Student: What surface does this nanobody cover on its target, a nucleotidyltransferase domain-containing protein from Bacillota?

The target sequence is: MKKLGYRVLAEDGITVYHEREAIKINVLQAFSNIDADIFLFGSRATGKAHERSDYDIGYYADQISPQMLTELKDKLEEMPIAARVDLVDFTNLNSEFIRIALRGGVEIWKQRKKNSLFS

The starting nanobody is: QVQLQESGGGLVQAGGSLRLSCAVSGIAVSDAHLYWYRQAPGKQRELVAIILRSGSTYYADSAKGRFTISRDNTKNTVYLQMDNLKPEDTAVYYCNAKTVTDSYWGQGTQVTVSS

The two are predicted to dock like this:
Amino acid sequence: MKKLGYRVLAEDGITVYHEREAIKINVLQAFSNIDADIFLFGSRATGKAHERSDYDIGYYADQISPQMLTELKDKLEEMPIAARVDLVDFTNLNSEFIRIALRGGVEIWKQRKKNSLFS
Amino acid sequence: QVQLQESGGGLVQAGGSLRLSCAVSGIAVSDAHLYWYRQAPGKQRELVAIILRSGSTYYADSAKGRFTISRDNTKNTVYLQMDNLKPEDTAVYYCNAKTVTDSYWGQGTQVTVSS
């Protein structure tokens, strides 16, 4: 299923985005009042993705409501796209996992003000 | 109730191979991020391999090229194929499943690699 764009409610009204940008906007809206690192990693960030590759999205923040994460996961799964979107919690993972997961490069979507993974 | 049970450990000569299994009940492996960790005596538990819900895989440097993580969604089982084993791979191996809200651990399986 190929689409030219996805409608997303943005600060200035409804805007049409490519699927990656639509995913990004939805994720950033969910984290809008949370001091978090948000980043794309895996094949979509390293340039090795194919059309059906999943989006691996990491987050690193102080405590986050499980309800908010569940609602965001449900919203992302309702998007009419073929690729799956994975939310991956880096907050409570050890430095070995973080190093392994990020060594191919990342695309930073939001950077935490305090104790960022990327500072 | 979620349960993880590792199996497939044992004694093997250096250069040999083992395949570990982690049978999962109570959740679908396709809905979780799955991990293999290991802990040698007197050492901290360390990550070995990862398979994300998406199917993406990642490996610790010590395991890359020798170990392969995989899953069988039909059998609801996660595997760790370990080839070219070395004495330093001797450890208790644990599987771990993480969902959005919870983290579950198995009880571990002993792998002993003799020279």

Tutor: It covers strands carrying target Asp56 and Arg84 through Val88, loop residues Phe41 and Asp54, and helices bearing Leu69, Lys73, Phe97 and Ile100. Numbering runs sequentially along each chain, not by an antibody scheme. All structures and binding changes here are computed predictions, not lab measurements.

Student: The starting design is our current lead. What does Leu52Ile in its CDR2 do?

Tutor: Predicted affinity is far lower. Binder Leu52 rests against target Phe41, Asp56 and Val88, and with isoleucine no reliable complex emerges. The two side chains are equal in size, so branching next to the backbone may be the problem.

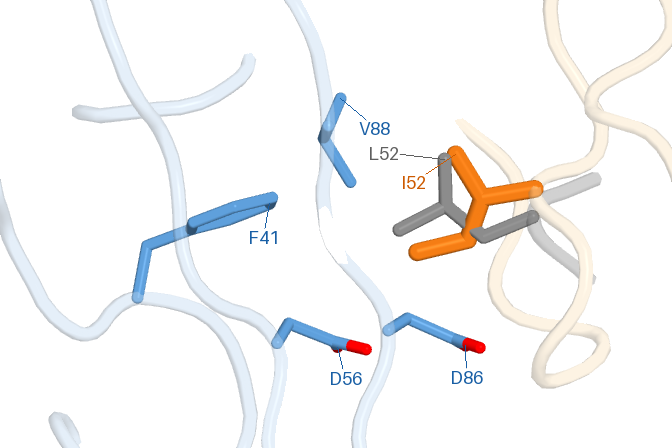
Leu52Ile beside target Phe41, Asp56 and Val88, with the old side chain gray, the new one orange and target residues blue. Dashes in these pictures mark polar contacts in a single prediction; the text goes by what most predictions agree on, which may be fewer bonds.

Student: What about Ser30Asp/Ile50Tyr/Leu52Ile?

Tutor: Again predicted affinity is much lower, with no dependable pose. In the lead, binder Ser30 grazes target Arg84 and binder Ile50 lies against target Phe97. Leu52Ile is damaging enough alone that we cannot judge the other two mutations.

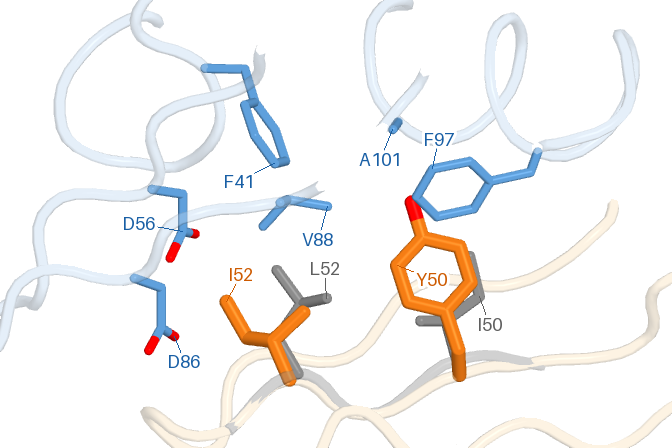
Leu52Ile and Ile50Tyr, laid onto the earlier pose, near target Phe41, Val88 and Phe97.

Student: How does His33Arg/Ser56Lys fare?

Tutor: It has far lower predicted affinity. Binder His33, in CDR1, touches target Asp86 and Val88 and hydrogen bonds to the Leu87 backbone, while binder Ser56 bonds to target Asp56. Positive charges might seem suited to those aspartates, but the variant cannot be placed confidently. Perhaps the long side chains lack room.

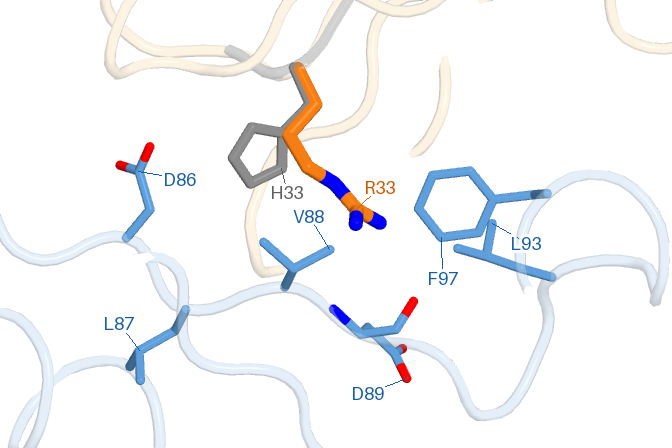
His33Arg, laid onto the earlier pose, near target Asp86, Leu87 and Val88.

Student: And Ile50Arg/Arg53Ser/Tyr59Trp, all in CDR2?

Tutor: Predicted affinity drops sharply, and the pose is uncertain. The design puts a charge where binder Ile50 meets target Phe97, removes binder Arg53's salt bridges to target Glu77 and Asp86, and enlarges a residue that only brushes target Ile100 and Arg103. Any of these could contribute.

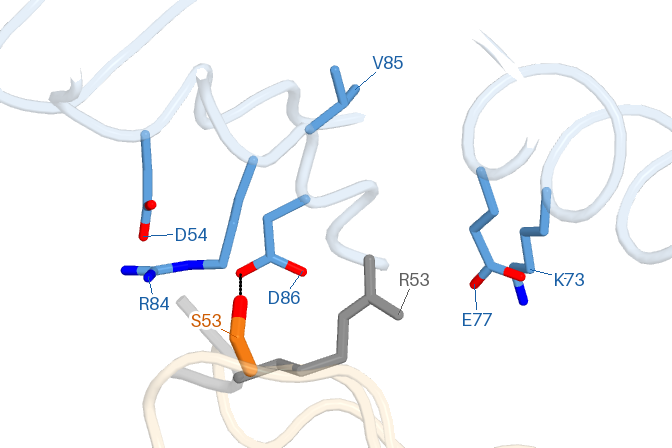
Arg53Ser with target Glu77, Arg84, Val85 and Asp86.

Student: What happens with Leu52Val/Ser56Phe?

Tutor: This design is also far lower in predicted affinity, without a trustworthy complex. Valine branches like isoleucine and has less reach toward target Phe41, while phenylalanine cannot supply serine's hydrogen bond to target Asp56. Either could be responsible.

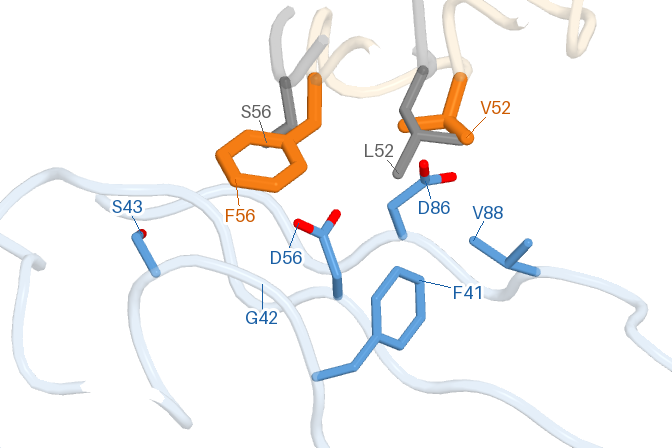
Leu52Val/Ser56Phe with target Phe41, Asp56 and Val88.

Student: And Leu52Gly/Ser54Pro?

Tutor: Predicted affinity is much lower, and no clear binding mode appears. Glycine removes leucine's packing surface. Binder Ser54 hydrogen bonds to target Asp56 and, through its backbone, to target Asp86. Proline has neither a hydroxyl nor a backbone NH, so it may disrupt both links.

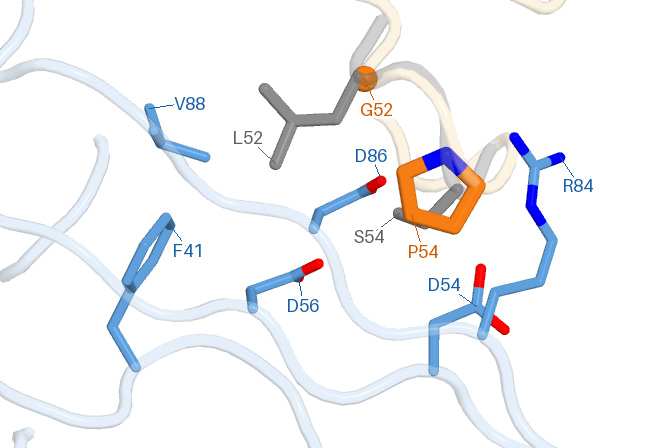
Leu52Gly/Ser54Pro, laid onto the earlier pose, near target Phe41, Asp56 and Asp86.

Student: What does Tyr58Thr/Tyr59Glu give?

Tutor: Far lower predicted affinity, so the starting design remains the lead. Binder Tyr58 lies against target Phe41, Ile100 and Ala101, a nonpolar patch that threonine probably cannot cover. The new charge next door may matter too, and there is no reliable pose to consult.

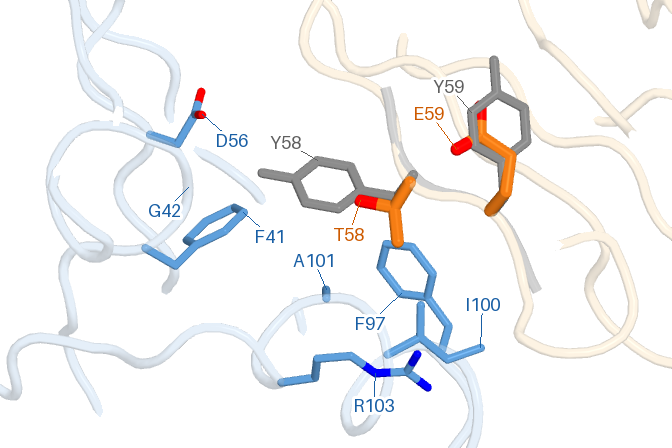
Tyr58Thr/Tyr59Glu with target Phe41, Ile100, Ala101 and Arg103.

Student: How about Arg53Asn alone?

Tutor: Predicted affinity is about the same, and the lead stays. Binder Arg53 forms salt bridges with target Glu77 and Asp86 and bonds to the Val85 backbone, whereas asparagine merely skims target Arg84 and Asp86. Arginine also sits close to the positive target Arg84, so repulsion may offset its attractions.

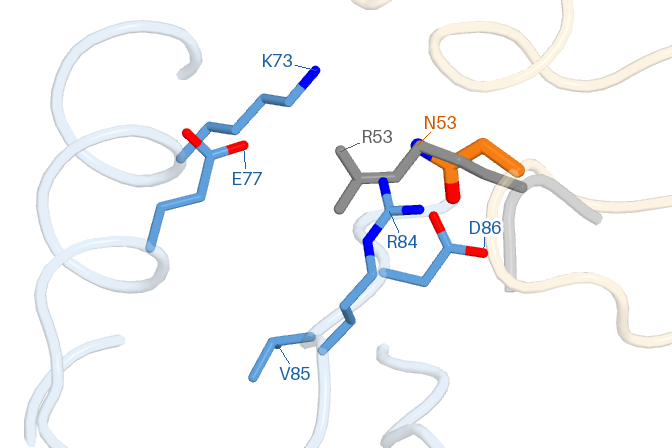
Arg53Asn with target Glu77, Arg84 and Asp86.

Student: What does Thr101Pro do in CDR3?

Tutor: Predicted affinity is higher, making this the current lead. Threonine hardly reaches target Pro66 and Thr70, but proline settles against target Pro66 and Leu69. Neighboring binder Val100 gains a backbone hydrogen bond to target Lys73 and contact with target Leu87. The rigid, nonpolar ring plausibly holds the loop against the helix.

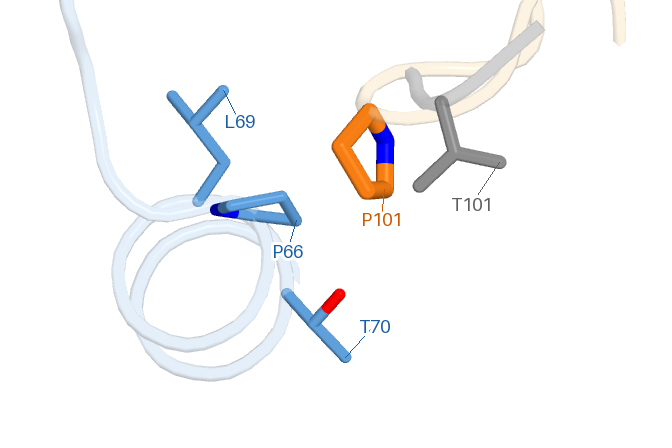
Thr101Pro with target Pro66, Leu69 and Thr70.

Student: With that proline carried forward, what about Val100Trp?

Tutor: Predicted affinity falls far below the new lead's. Valine fits against target Leu69 and Leu87, and tryptophan yields no convincing complex. The space probably cannot take so large a ring.

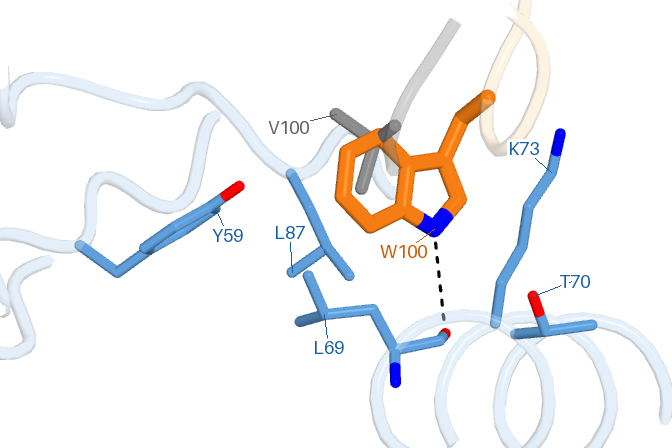
Val100Trp with target Leu69, Lys73 and Leu87.

Student: And Arg53Trp?

Tutor: That gives much lower predicted affinity and an unresolved pose. Tryptophan cannot keep arginine's salt bridge to target Asp86, but asparagine loses it harmlessly, so bulk or shape seems the likelier cause.

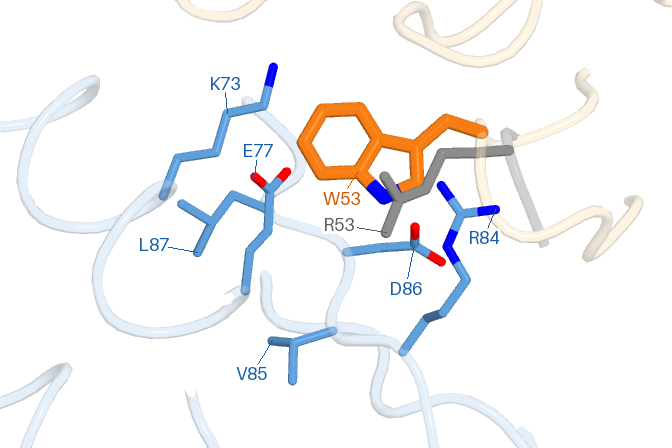
Arg53Trp with target Arg84, Val85 and Asp86.

Student: What comes of Ser30Arg/Arg53Phe?

Tutor: Predicted affinity is far lower. Binder Phe53 lies against target Asp54, Arg84 and Asp86, giving up the salt bridge to Asp86 and the bond to the Val85 backbone. Binder Arg30 brings positive charge near target Arg84. Binder His33 gains a hydrogen bond to target Asp86, which apparently does not compensate.

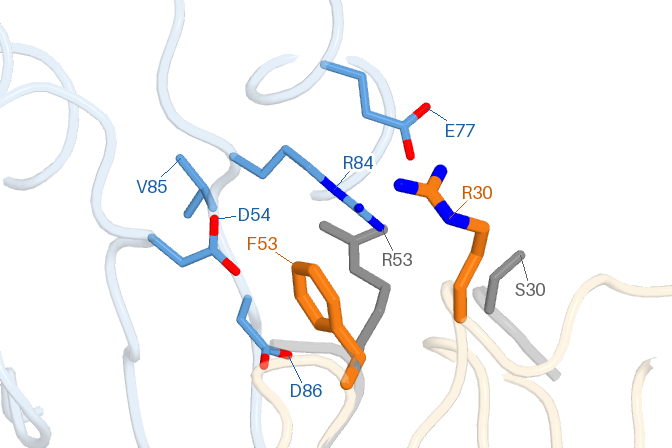
Ser30Arg/Arg53Phe with target Asp54, Arg84 and Asp86.

Student: And Arg53Phe/Ser103Asn?

Tutor: Much lower predicted affinity again, this time with no settled pose. Binder Ser103, in CDR3, has no lasting contact with the target, so suspicion falls on the phenylalanine, though this pair does not isolate it.

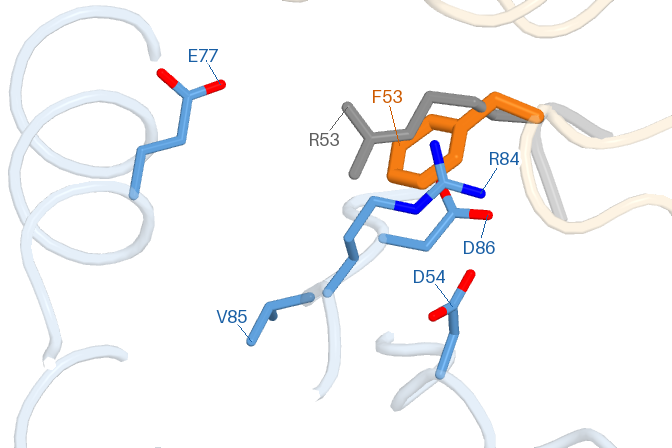
Arg53Phe with target Arg84, Val85 and Asp86.

Student: How does Leu52Met compare with the lead?

Tutor: Its predicted affinity is lower, though the loss is less severe than with isoleucine. Leucine touches both target Phe41 and Val88, while methionine keeps only Phe41. Leucine's forked tip seems suited to spanning the two.

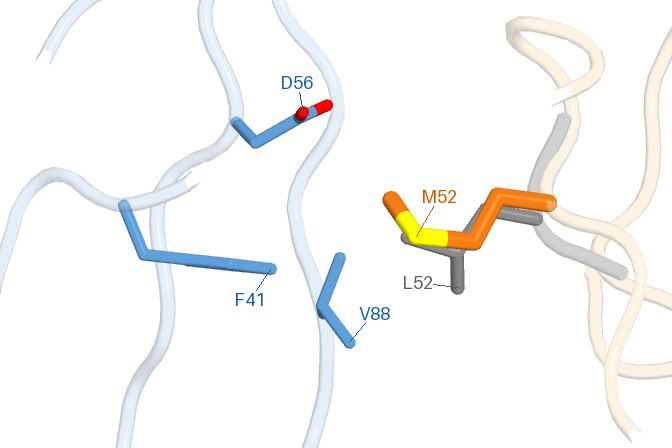
Leu52Met with target Phe41, Asp56 and Val88.

Student: What about Ser30Arg/His33Asn in CDR1?

Tutor: Predicted affinity is essentially unchanged, so the pair is not adopted. Binder Asn33 keeps the bond to the target Leu87 backbone and trades histidine's packing for a hydrogen bond to target Asp86. Binder Arg53 loses its salt bridge to that aspartate, and binder Arg30 sits near the like-charged target Arg84. Gains and losses may cancel.

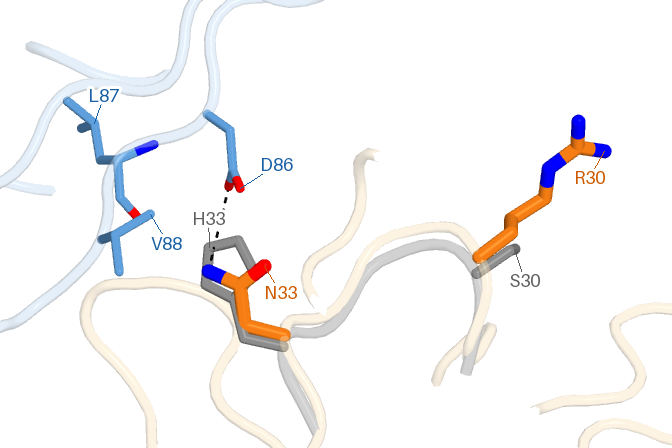
Ser30Arg/His33Asn with target Asp86, Leu87 and Val88.

Student: And Ser30Arg/Tyr59Met?

Tutor: Predicted affinity is higher, and both mutations join Thr101Pro in the current lead. Where serine only grazes target Arg84, binder Arg30 now makes a backbone hydrogen bond with it. Binder Met59, like the tyrosine, scarcely touches target Phe97 and Ile100, so contacts reveal no benefit there. Neither mutation is tested alone, so the credit belongs to the pair.

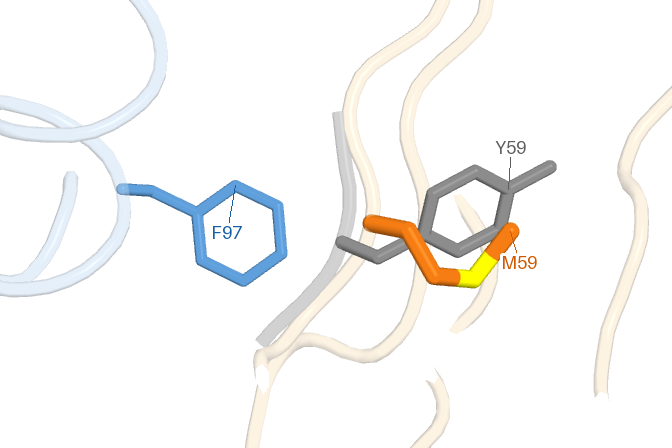
Tyr59Met with target Phe97.

Student: What does Arg53Phe do by itself on this lead?

Tutor: It leaves predicted affinity far lower. The ring rests on target Arg84, Val85 and Asp86, but arginine's salt bridges and hydrogen bonds disappear, as does a backbone bond between binder Thr99 and target Lys73. Binder His33 again picks up a bond to target Asp86. In this setting, the ring seems a poor trade.

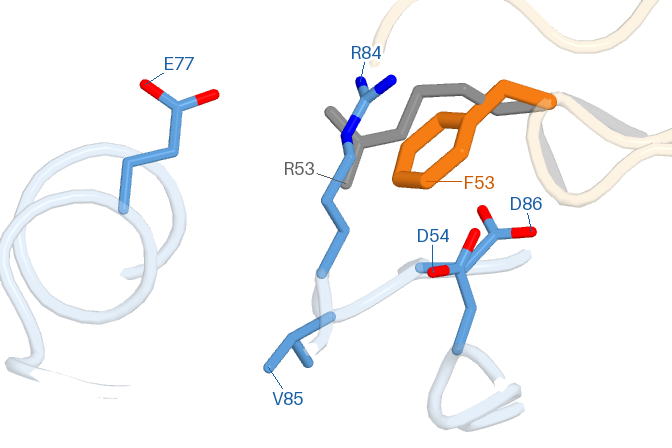
Arg53Phe with target Glu77, Arg84, Val85 and Asp86.

Student: And Ala32Leu/His33Asn/Arg53Phe?

Tutor: Predicted affinity is higher, and this becomes the current lead. Binder Phe53 covers target Arg84, Val85 and Asp86 as before, but now preserves the backbone hydrogen bond with Arg84. Binder Asn33 bonds to target Asp86 in place of histidine's contacts, binder Ser54 loses its backbone bond to that aspartate, and binder position 32 makes no steady contact either way.

Since Arg53Phe alone is harmful, one or both CDR1 mutations turn the result around. Perhaps the smaller asparagine satisfies the aspartate while letting the ring settle, or leucine reshapes the loop.

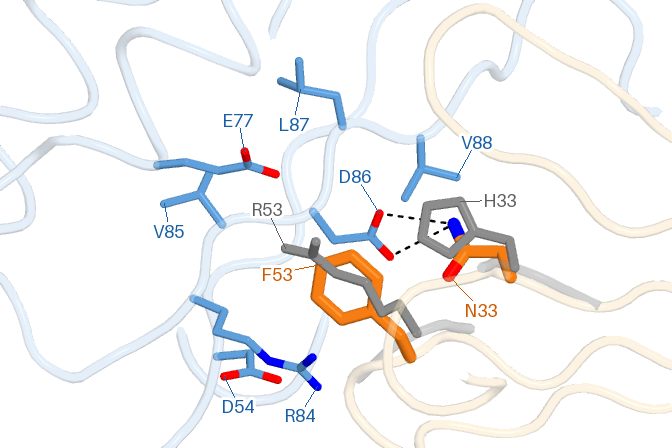
His33Asn and Arg53Phe with target Arg84, Val85, Asp86 and Leu87.

Student: What does Ser54Asn do?

Tutor: Predicted affinity is much lower, so serine stays. Binder Ser54 nestles against target Asp54 and hydrogen bonds to target Asp56. Asparagine is polar too, yet gives no credible complex, which suggests that this spot needs the short reach of a hydroxyl.

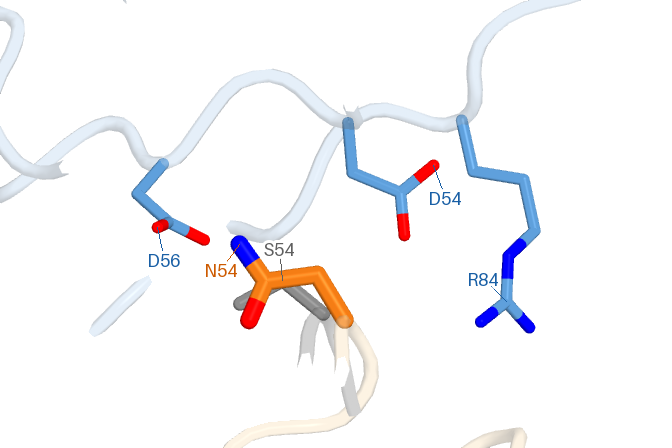
Ser54Asn, laid onto the earlier pose, near target Asp54, Asp56 and Arg84.

Student: Which design is best overall?

Tutor: The one carrying Ser30Arg/Ala32Leu/His33Asn/Arg53Phe/Tyr59Met/Thr101Pro. Its predicted affinity is far higher than the starting design's, and its interface is modelled with confidence.

Its sequence is: QVQLQESGGGLVQAGGSLRLSCAVSGIAVRDLNLYWYRQAPGKQRELVAIILFSGSTYMADSAKGRFTISRDNTKNTVYLQMDNLKPEDTAVYYCNAKTVPDSYWGQGTQVTVSS

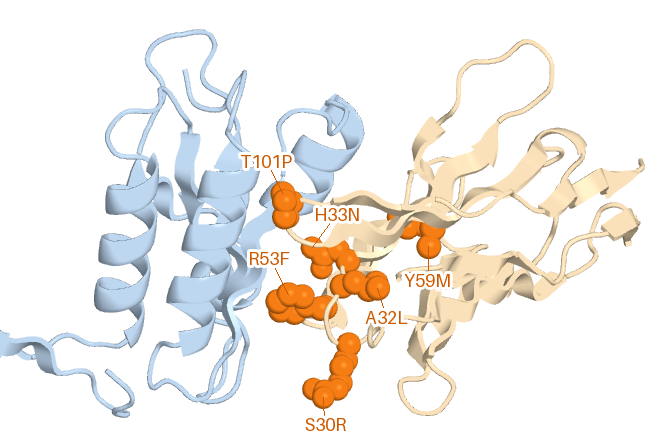
The whole final complex, with the target pale blue, the binder pale orange and side chains that differ from the start as orange spheres.

Student: So what does this target want from a binder?

Tutor: The predictions favor a closely fitted CDR2, with binder Leu52 spanning target Phe41 and Val88, and a small Ser54 bonding to target Asp56. Nonpolar binder Leu47, Ile50 and Tyr58 cover the helix around target Phe97, although their separate contributions are untested. In CDR3, a compact Val100 and a rigid Pro101 suit the surface around target Pro66 and Leu69.

Along target Arg84 to Asp86, the favored residues depend on each other. Binder position 53 accepts arginine or asparagine in the starting design, while phenylalanine pays off only alongside Leu32 and the hydrogen-bonding Asn33. Binder Arg30 and Met59 are likewise supported only as a pair.

The predictions argue against replacing binder Leu52, even with a similar side chain, against enlarging Ser54 or Val100, and against an aromatic ring at position 53 without the accompanying CDR1 mutations.